A binder for this site on the SnoaL-like domain-containing protein from Burkholderiaceae faced a mixed chemical problem. Greasy side chains lay beside a cluster of arginines, and stretches of loop offered backbone groups for hydrogen bonding. Covering the nonpolar parts meant also accommodating the charges around them.

Target sequence: MMTQEEISSAERACCRLVDEYCYAVDDCDADRFVEVFTADAVWDREGHAPLTGHEQLRAFFTGRRTDITTLHLCSNVLVNVLDADSATGRSYVTVFRSEGLAHREGLPPAIPDLVAQYTDDYRRTAHGWRIARRKVSVRFRGKG

Starting 64-residue minibinder: GAEEEFRITIWALENALADPDGEDARGTLAFAMLAAKKMSKGHKKEVNKVIKEVKKAIKKAANK

Here is the predicted structure of the unmutated complex.
């Protein structure tokens, strides 16, 4: 049985993963991106092929266009610790996105590209808490 | 299973083919090439065929 202190510590660690994911993506940092996930994690964007494991995640991430700049703002983070080694979570993310080189001559408009919901499973590994599964459900898409 | 992985990979490549200038096309190509290495001979042949089409479409889109 977990103590309240252990539950709070697990919650904090999982909330940290939500933020670390956002920075890893926005920093275009493939090593940090895969490290927020368990070795067998599933990254499942609705409408896209699910990716399983660090090898697939890294290949996908490093193969993306290099002229895209993003900023992910995560919010409304709720984590439910199930036991010493597992938790679930949900959060919203507002994503700003700029393509090409337009922002180099001025700032792009502050208009969200999309707003999505993350539905997460977290697992405690020998190296700390990681995302075992992330489902991305787009709820709003910008263009005006 | 193996048949499901094949179908998902083909589906992903077809999406990339439909939007070769999209942000995900190159990453999808990279994922598919990796997945194909682990497939049966027949599935690998079919996936590699679509991979070639996606590579061609990406190159054409980049030259616009």
């Amino acid at each position: 049985m977990m103590t309240q202190e252990e539950i709070s510590s697990a919650e904090r660690a999982c909330c940290r993963l939500v933020d670390e994911y956002c920075y890893a993506v926005d920093d275009c940092d493939a090593d940090r991106f895969v490290e927020v996930f368990t070795a067998d994690a599933v990254w499942d964007r609705e409408g896209h092929a699910p990716l399983t494991g660090h090898e697939q995640l890294r290949a996908f991430f490093t193969g993306r266009r290099t002229d895209i700049t993003t900023l992910h703002l995560c919010s409304n983070v709720l984590v439910n610790v199930l036991d010493a080694d597992s938790a679930t979570g949900r959060s919203y993310v507002t994503v700003f996105r700029s393509e090409g080189l337009a922002h180099r001559e001025g700032l792009p408009p502050a208009i969200p590209d999309l707003v999505a919901q993350y539905t997460d499973d977290y697992r405690r590994t020998a190296h700390g808490w990681r995302i075992a599964r992330r489902k991305v459900s787009v709820r709003f898409r910008g263009k005006g | 299973g193996a048949e499901e992985e094949f179908r998902i990979t083909i589906w992903a490549l077809e999406n990339a083919l439909a939007d070769p200038d999209g942000e995900d096309a190159r990453g999808t190509l990279a994922f598919a090439m990796l997945a194909a290495k682990k497939m049966s001979k027949g599935h690998k042949k079919e996936v590699n065929k679509v991979i070639k089409e996606v590579k061609k479409a990406i190159k054409k889109a980049a030259n616009k």

Every structure and binding effect described here was computed, and none was measured.

In the starting model, the binder's first helix laid Ile8 and Trp11 against the target loop around Ala49. Asp21 and Glu23, in the connecting loop, met the target's arginines. The second helix ran from Asp24, paired with target Arg45, past Phe31 and Leu34 to Lys38, paired with target Glu55. Each mutant was built on and compared with the best design so far, called the reference.

The L34V form of the binder was predicted to grip the target far more tightly, and it became the reference. Valine, shorter and branched nearer the backbone, touched target Glu55 and Gln56 just as leucine had. Nearby, binder Phe31 traded target Gln56 for Phe60, while Gly27 lost a backbone hydrogen bond to target Gly63. The second helix may have settled differently, but the contacts did not clearly explain so large a gain.

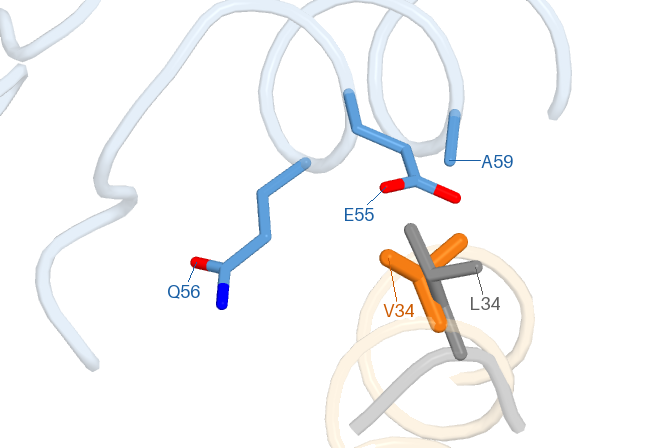
L34V beside target Glu55, Gln56 and Ala59, with the old side chain in gray, the new one in orange and target residues in blue. In every panel, a dashed line is a polar contact in that particular model; the description keeps to bonds found in a majority of the models.

All told, the T28I variant was expected to bind more weakly, and it was dropped. Thr28, in the second helix, had only grazed target Phe60, and isoleucine came no closer. Binder Phe31 exchanged target Ala49 for Gln56, among other small shifts. The swap apparently gave up a hydroxyl without burying useful nonpolar surface in return.

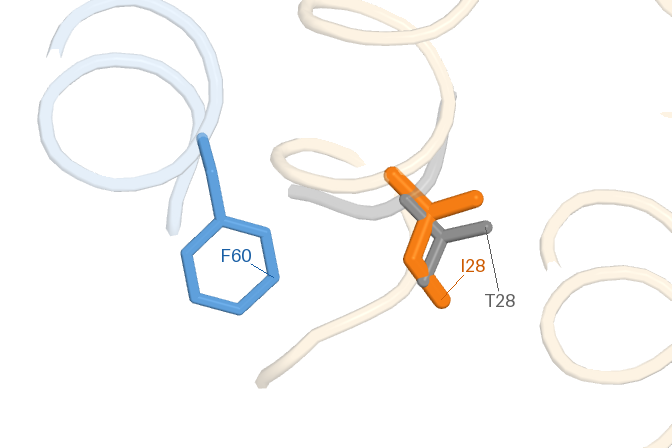
T28I beside target Phe60.

G27Y pushed predicted binding sharply downward and was discarded. Gly27 had skimmed target Ala59, Phe60, Gly63 and Arg64, and with tyrosine there the complex could not be modelled reliably. Glycine lets a helix approach another surface closely, and this gap probably had no room for a ring.

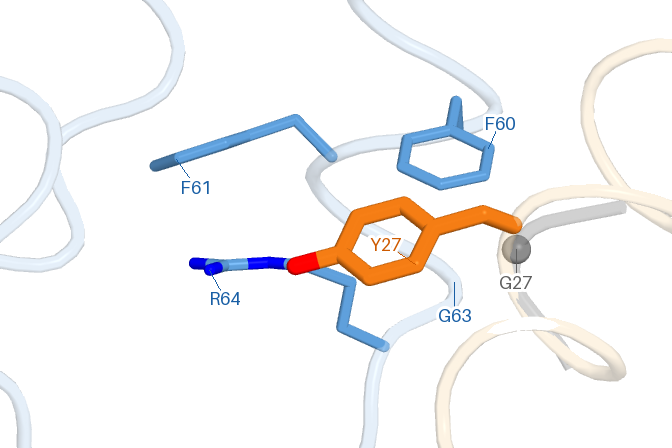
G27Y laid onto the earlier design's pose, near target Phe60, Phe61, Gly63 and Arg64.

With W11Q and E23Q together, the binder was computed to hold the target much less tightly, so the reference stood. Trp11 had covered target Gly47, His48 and Ala49, and Glu23 had formed a salt bridge with target Arg97. The mutant had no dependable placement. It lacked both a broad ring and a charge, and this comparison could not separate the losses.

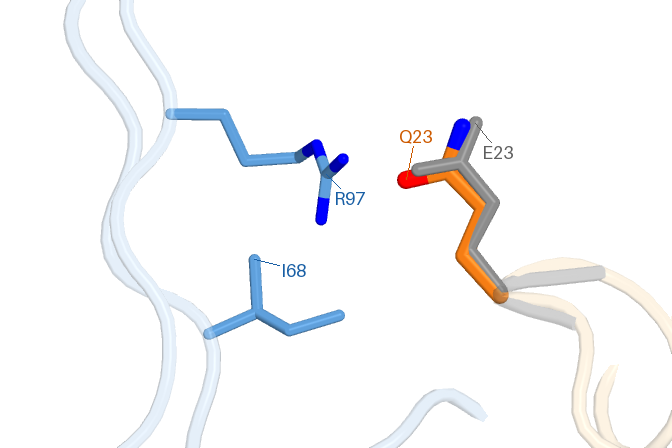
The E23Q swap near target Ile68 and Arg97.

Overall, the variant carrying T28Y and F31Y was predicted to bind far more strongly, and it became the reference. Where threonine had hardly reached target Phe60, Tyr28 rested against Phe60 and His48 and hydrogen-bonded to Arg45. Tyr31 kept phenylalanine's contact with target Leu51, left Ala49 and Phe60, and met Gln56. Binder Glu5 also gained a hydrogen bond to Gln56, while Asp24 lost its bond to His48. Tyrosine's ring and polar tip plausibly suited this partly greasy, partly charged surface, though neither swap could be credited alone.

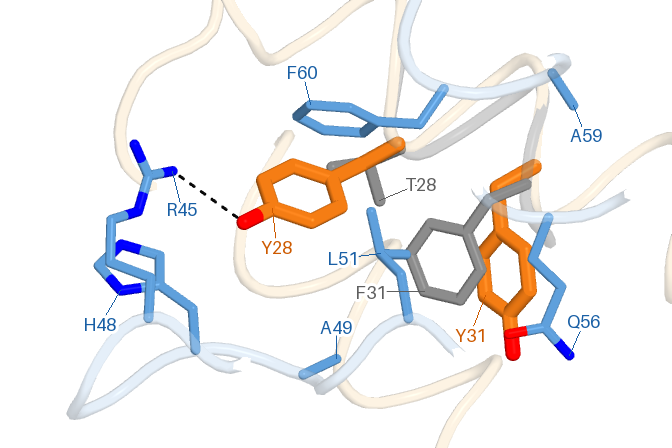
T28Y and F31Y among target Arg45, His48, Leu51, Gln56 and Phe60.

Combining G27I and Y28L drove modelled binding steeply downward, and the pair was rejected. Ile27 pressed against target Phe60, Gly63 and Arg64, which glycine had merely brushed. Leu28 kept Phe60 but lost tyrosine's contact with His48 and its hydrogen bond to Arg45. The binder also sat differently, so the new contacts at position 27 may have reflected crowding more than a good fit.

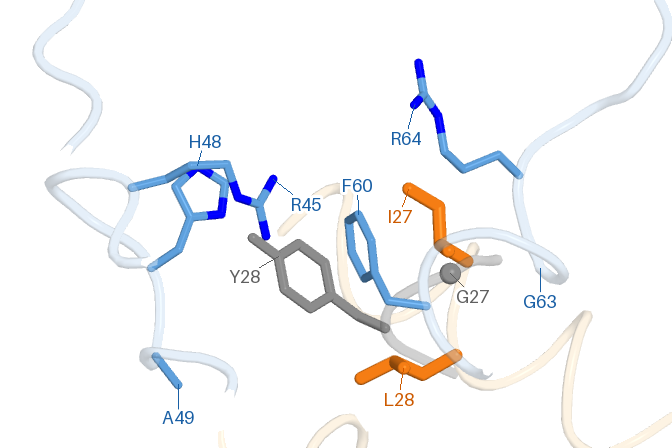
G27I and Y28L near target Arg45, His48, Phe60, Gly63 and Arg64.

The W11H form was predicted to grip about as tightly as the reference, which stayed in place. Tryptophan had spanned the target loop from Gly47 to Pro50. Histidine still lay against His48 and Ala49, lost Pro50, and hydrogen-bonded to the backbone of Gly47. That bond may have compensated for the smaller ring.

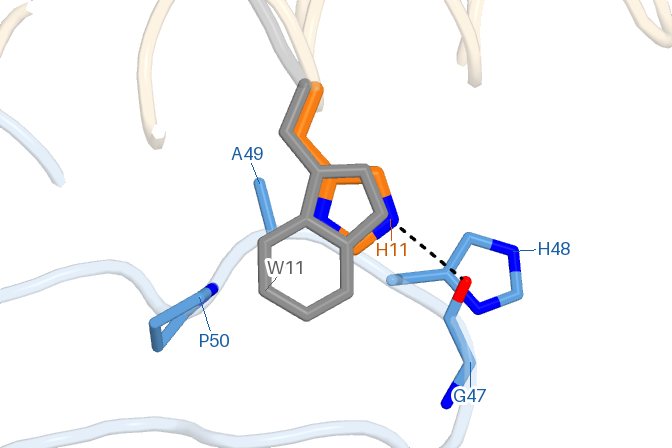
W11H against target Gly47, His48, Ala49 and Pro50.

On balance, the D24L variant was computed to bind more weakly and was set aside. Asp24, at the start of the second helix, had formed a salt bridge with target Arg45 while touching Phe60. Leucine touched both residues but could not answer the arginine's charge, a likely source of the decline. Binder Asp21 also lost its backbone hydrogen bond to target Arg65.

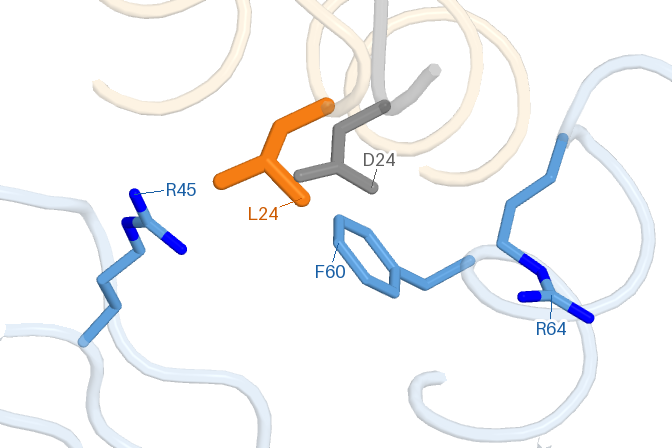
D24L near target Arg45, Phe60 and Arg64.

E23Q, this time alone, moved predicted binding upward and gave a new reference. In the preceding reference, Glu23 had formed salt bridges with target Arg64 and Arg97. Glutamine lay against Arg64 and hydrogen-bonded to Arg97, keeping the contact with Ile68 and the backbone bond to Arg65. A neutral amide may have been cheaper to bury beside Ile68, especially with binder Asp21 and Asp24 already supplying negative charge. The result cast suspicion on W11Q in the earlier pair, although the background had since changed.

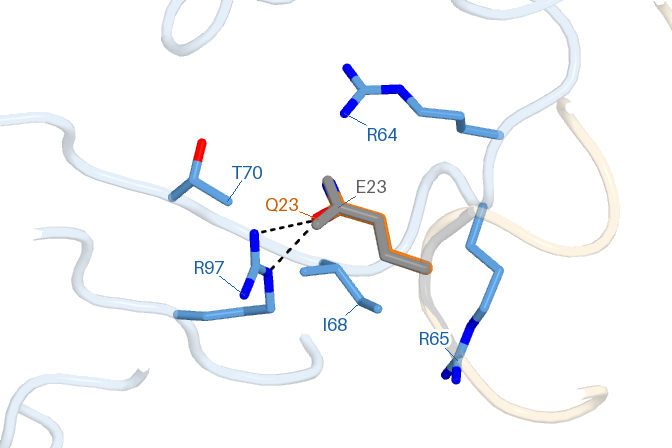
E23Q among target Arg64, Arg65, Ile68, Thr70 and Arg97.

The form bearing D24P and R26W was expected to grip far less tightly and was abandoned. Asp24 had by now paired with target Arg64 as well as Arg45, while binder Arg26 lay against target Arg65 despite their like charges. No trustworthy arrangement emerged for the mutant. Proline removed the acid and constrained the backbone, and tryptophan added bulk, so either could have been responsible.

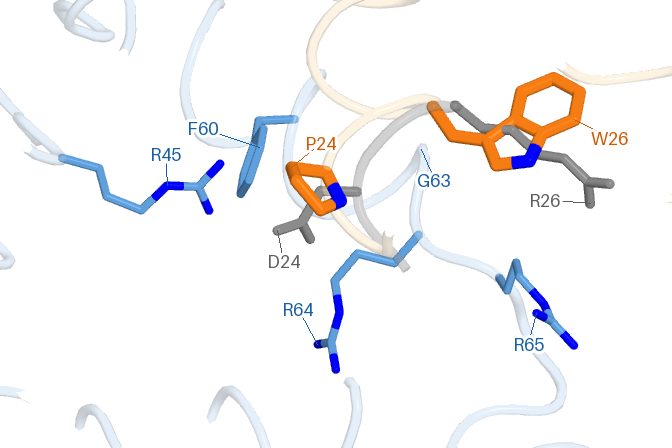
D24P and R26W near target Arg45, Phe60, Arg64 and Arg65.

Taken together, R26Y and Y28V gave a variant predicted to bind much more weakly, leaving the reference unchanged. Its position on the target was too uncertain for contacts to be read. Tyrosine removed the like charge beside target Arg65, but valine presumably could not replace Tyr28's reach to target Arg45, His48 and Phe60. The cost of each swap remained unresolved.

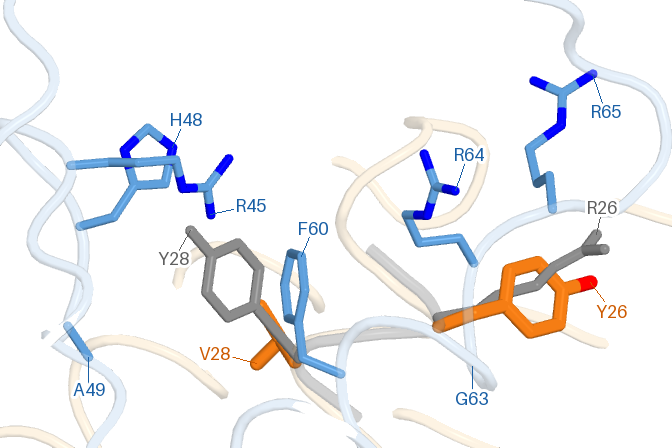
R26Y and Y28V near target Arg45, His48, Phe60 and Arg65.

Basically, I8T left computed binding where it was, and it was not carried forward. Isoleucine and threonine both touched target Pro50 from the first helix. Both branch next to the backbone, and this modest contact seemed not to need the larger, greasier one.

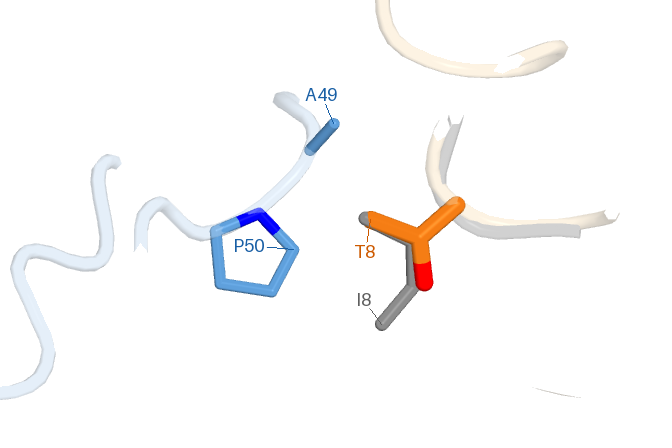
I8T beside target Ala49 and Pro50.

The G22M form was modelled as gripping far less tightly and was discarded. Gly22, in the binder's loop, had only brushed target Arg65, and methionine found no lasting partner. The damage appeared on either side: Asp21 lost its salt bridge and backbone hydrogen bond to Arg65, and Gln23 lost its backbone bond to the same residue. Glycine permits backbone angles that other residues resist, and it probably let the loop present these neighbours.

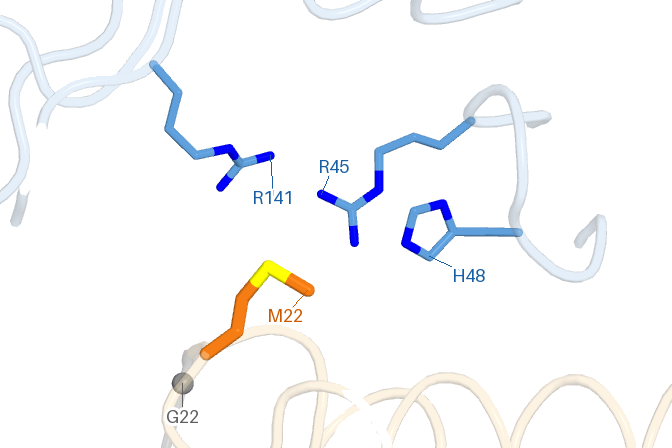
G22M with target Arg45, His48 and Arg141.

All told, the V34L variant was predicted to bind much as the reference did, so valine stayed. Either side chain rested against target Glu55. Undoing the first swap thus did not undo its large modelled gain, suggesting that valine's advantage had depended on surroundings that later swaps altered.

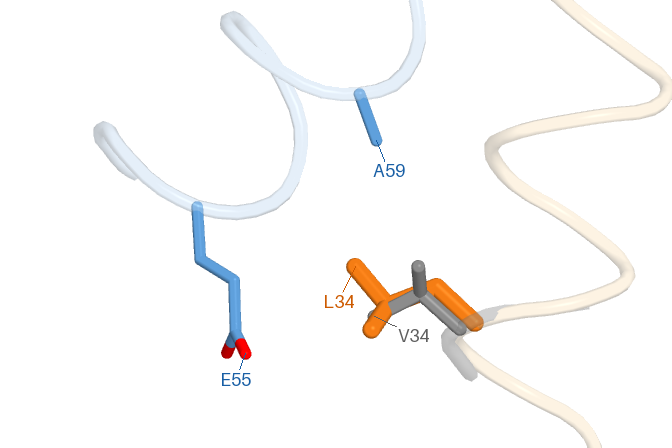
V34L beside target Glu55 and Ala59.

A12D sent expected binding sharply downward and was rejected. Ala12, in the first helix, had made only glancing contact with target Ala49, yet the aspartate mutant could not be placed with any certainty. A larger, charged group facing this mostly nonpolar loop may have been crowded or cut off from water. Aspartate also suits the middle of a helix less well than alanine.

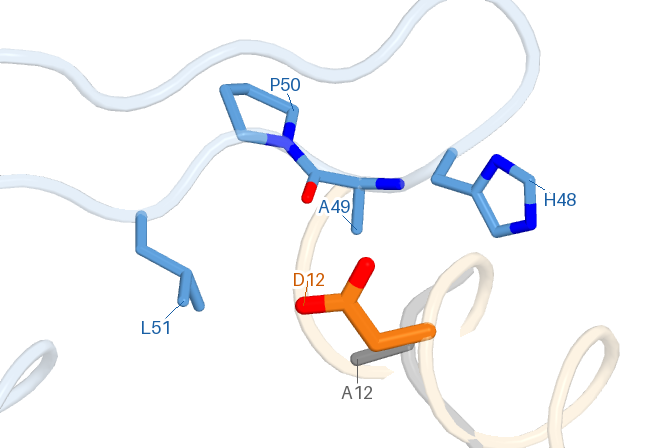
A12D laid onto the earlier design's pose, near target His48, Ala49, Pro50 and Leu51.

The Q23T form was predicted to hold the target less tightly and was not kept. Threonine preserved the contact with target Ile68 and the hydrogen bond to Arg97, but lost Arg64 and the backbone bond to Arg65. Binder Tyr28 also lost its bond to target Arg45. Neutral polarity was apparently not enough, and glutamine's longer, more flexible chain seemed to matter too.

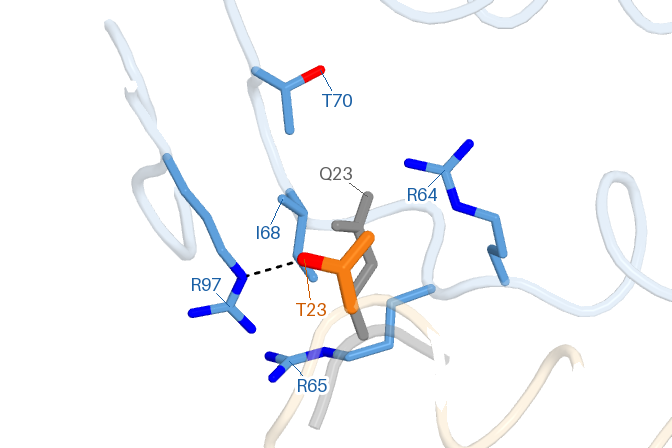
Q23T among target Arg64, Arg65, Ile68 and Arg97.

In sum, the Y31N variant was computed to bind far more weakly, and tyrosine was retained. Tyr31 had lain across target Leu51 and Gln56, whereas the asparagine mutant yielded no reliable complex. A short amide probably could not cover the leucine, which both phenylalanine and tyrosine had reached.

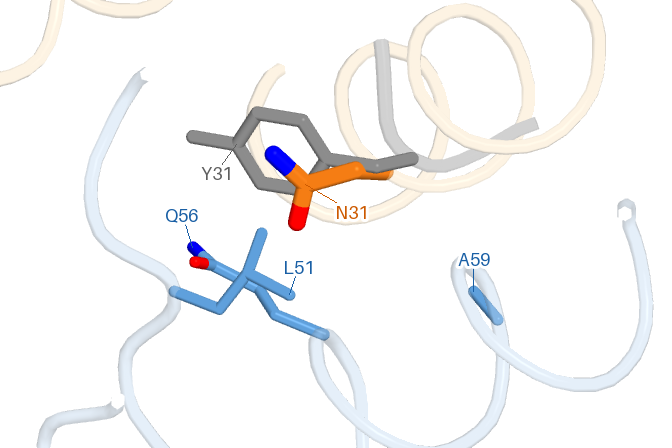
Y31N near target Leu51, Gln56 and Ala59.

N15T with Q23I pushed predicted binding far downward, and the reference stood. Thr15, in the first helix, still touched target His48 but lacked asparagine's hydrogen bond to the Ala49 backbone. Ile23 kept Arg64, Ile68 and the backbone bond to Arg65, but could not hydrogen-bond to Arg97. Binder Tyr28 also slipped off His48. Each swap removed a polar link, and their shares of the loss could not be separated.

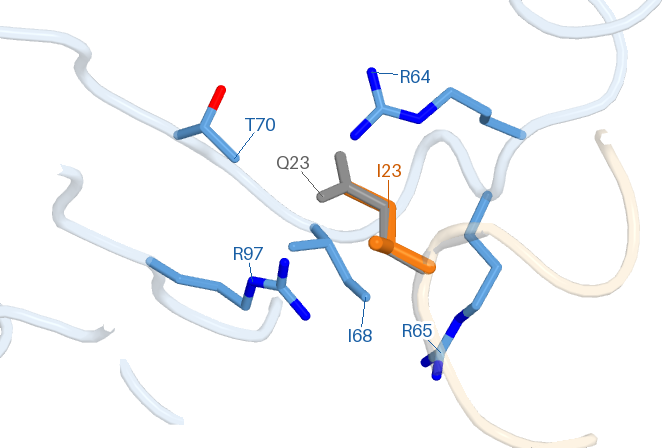
The Q23I swap among target Arg64, Arg65, Ile68 and Arg97.

The best design overall carried E23Q, T28Y, F31Y and L34V. It was predicted to bind far more strongly than the starting design, and its interface was modelled with confidence.

Final sequence: GAEEEFRITIWALENALADPDGQDARGYLAYAMVAAKKMSKGHKKEVNKVIKEVKKAIKKAANK

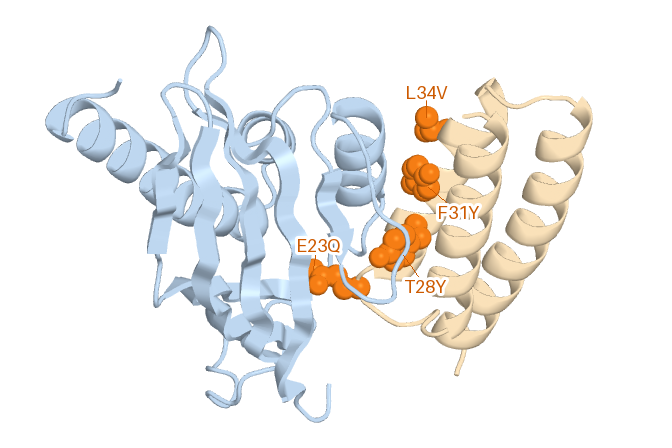
The whole final complex, with the target in pale blue, the binder in pale orange and the side chains that differ from the start as orange spheres.

The predictions favored aromatic side chains at the centre of the binder's second helix: Tyr28 reaching target Arg45, His48 and Phe60, and Tyr31 covering Leu51 and Gln56. Among the target's arginines, they favored an acid at position 24 to pair with Arg45 and Arg64, and a long, neutral amide at 23 to meet Ile68 and Arg97, with the binder's loop hydrogen-bonded to Arg65. Along the target loop from Gly47 to Pro50, either tryptophan or histidine served at position 11, and Asn15 supplied a hydrogen bond to the backbone, though its value was never tested alone. The edges were more forgiving, accepting isoleucine or threonine at 8 and, in the improved design, valine or leucine at 34, near the salt bridge from Lys38 to target Glu55.

The changes to avoid, by these predictions, were bulk in place of Gly22 or Gly27, an acid in place of Ala12, loss of the charge at 24, a short side chain at 23 or 31, and an aliphatic one at 28. Ala12, Gly22 and Gly27 hardly touched the target, yet replacing any of them brought a large predicted loss, so this site appeared to need small residues in those places as much as it needed rings and polar groups elsewhere.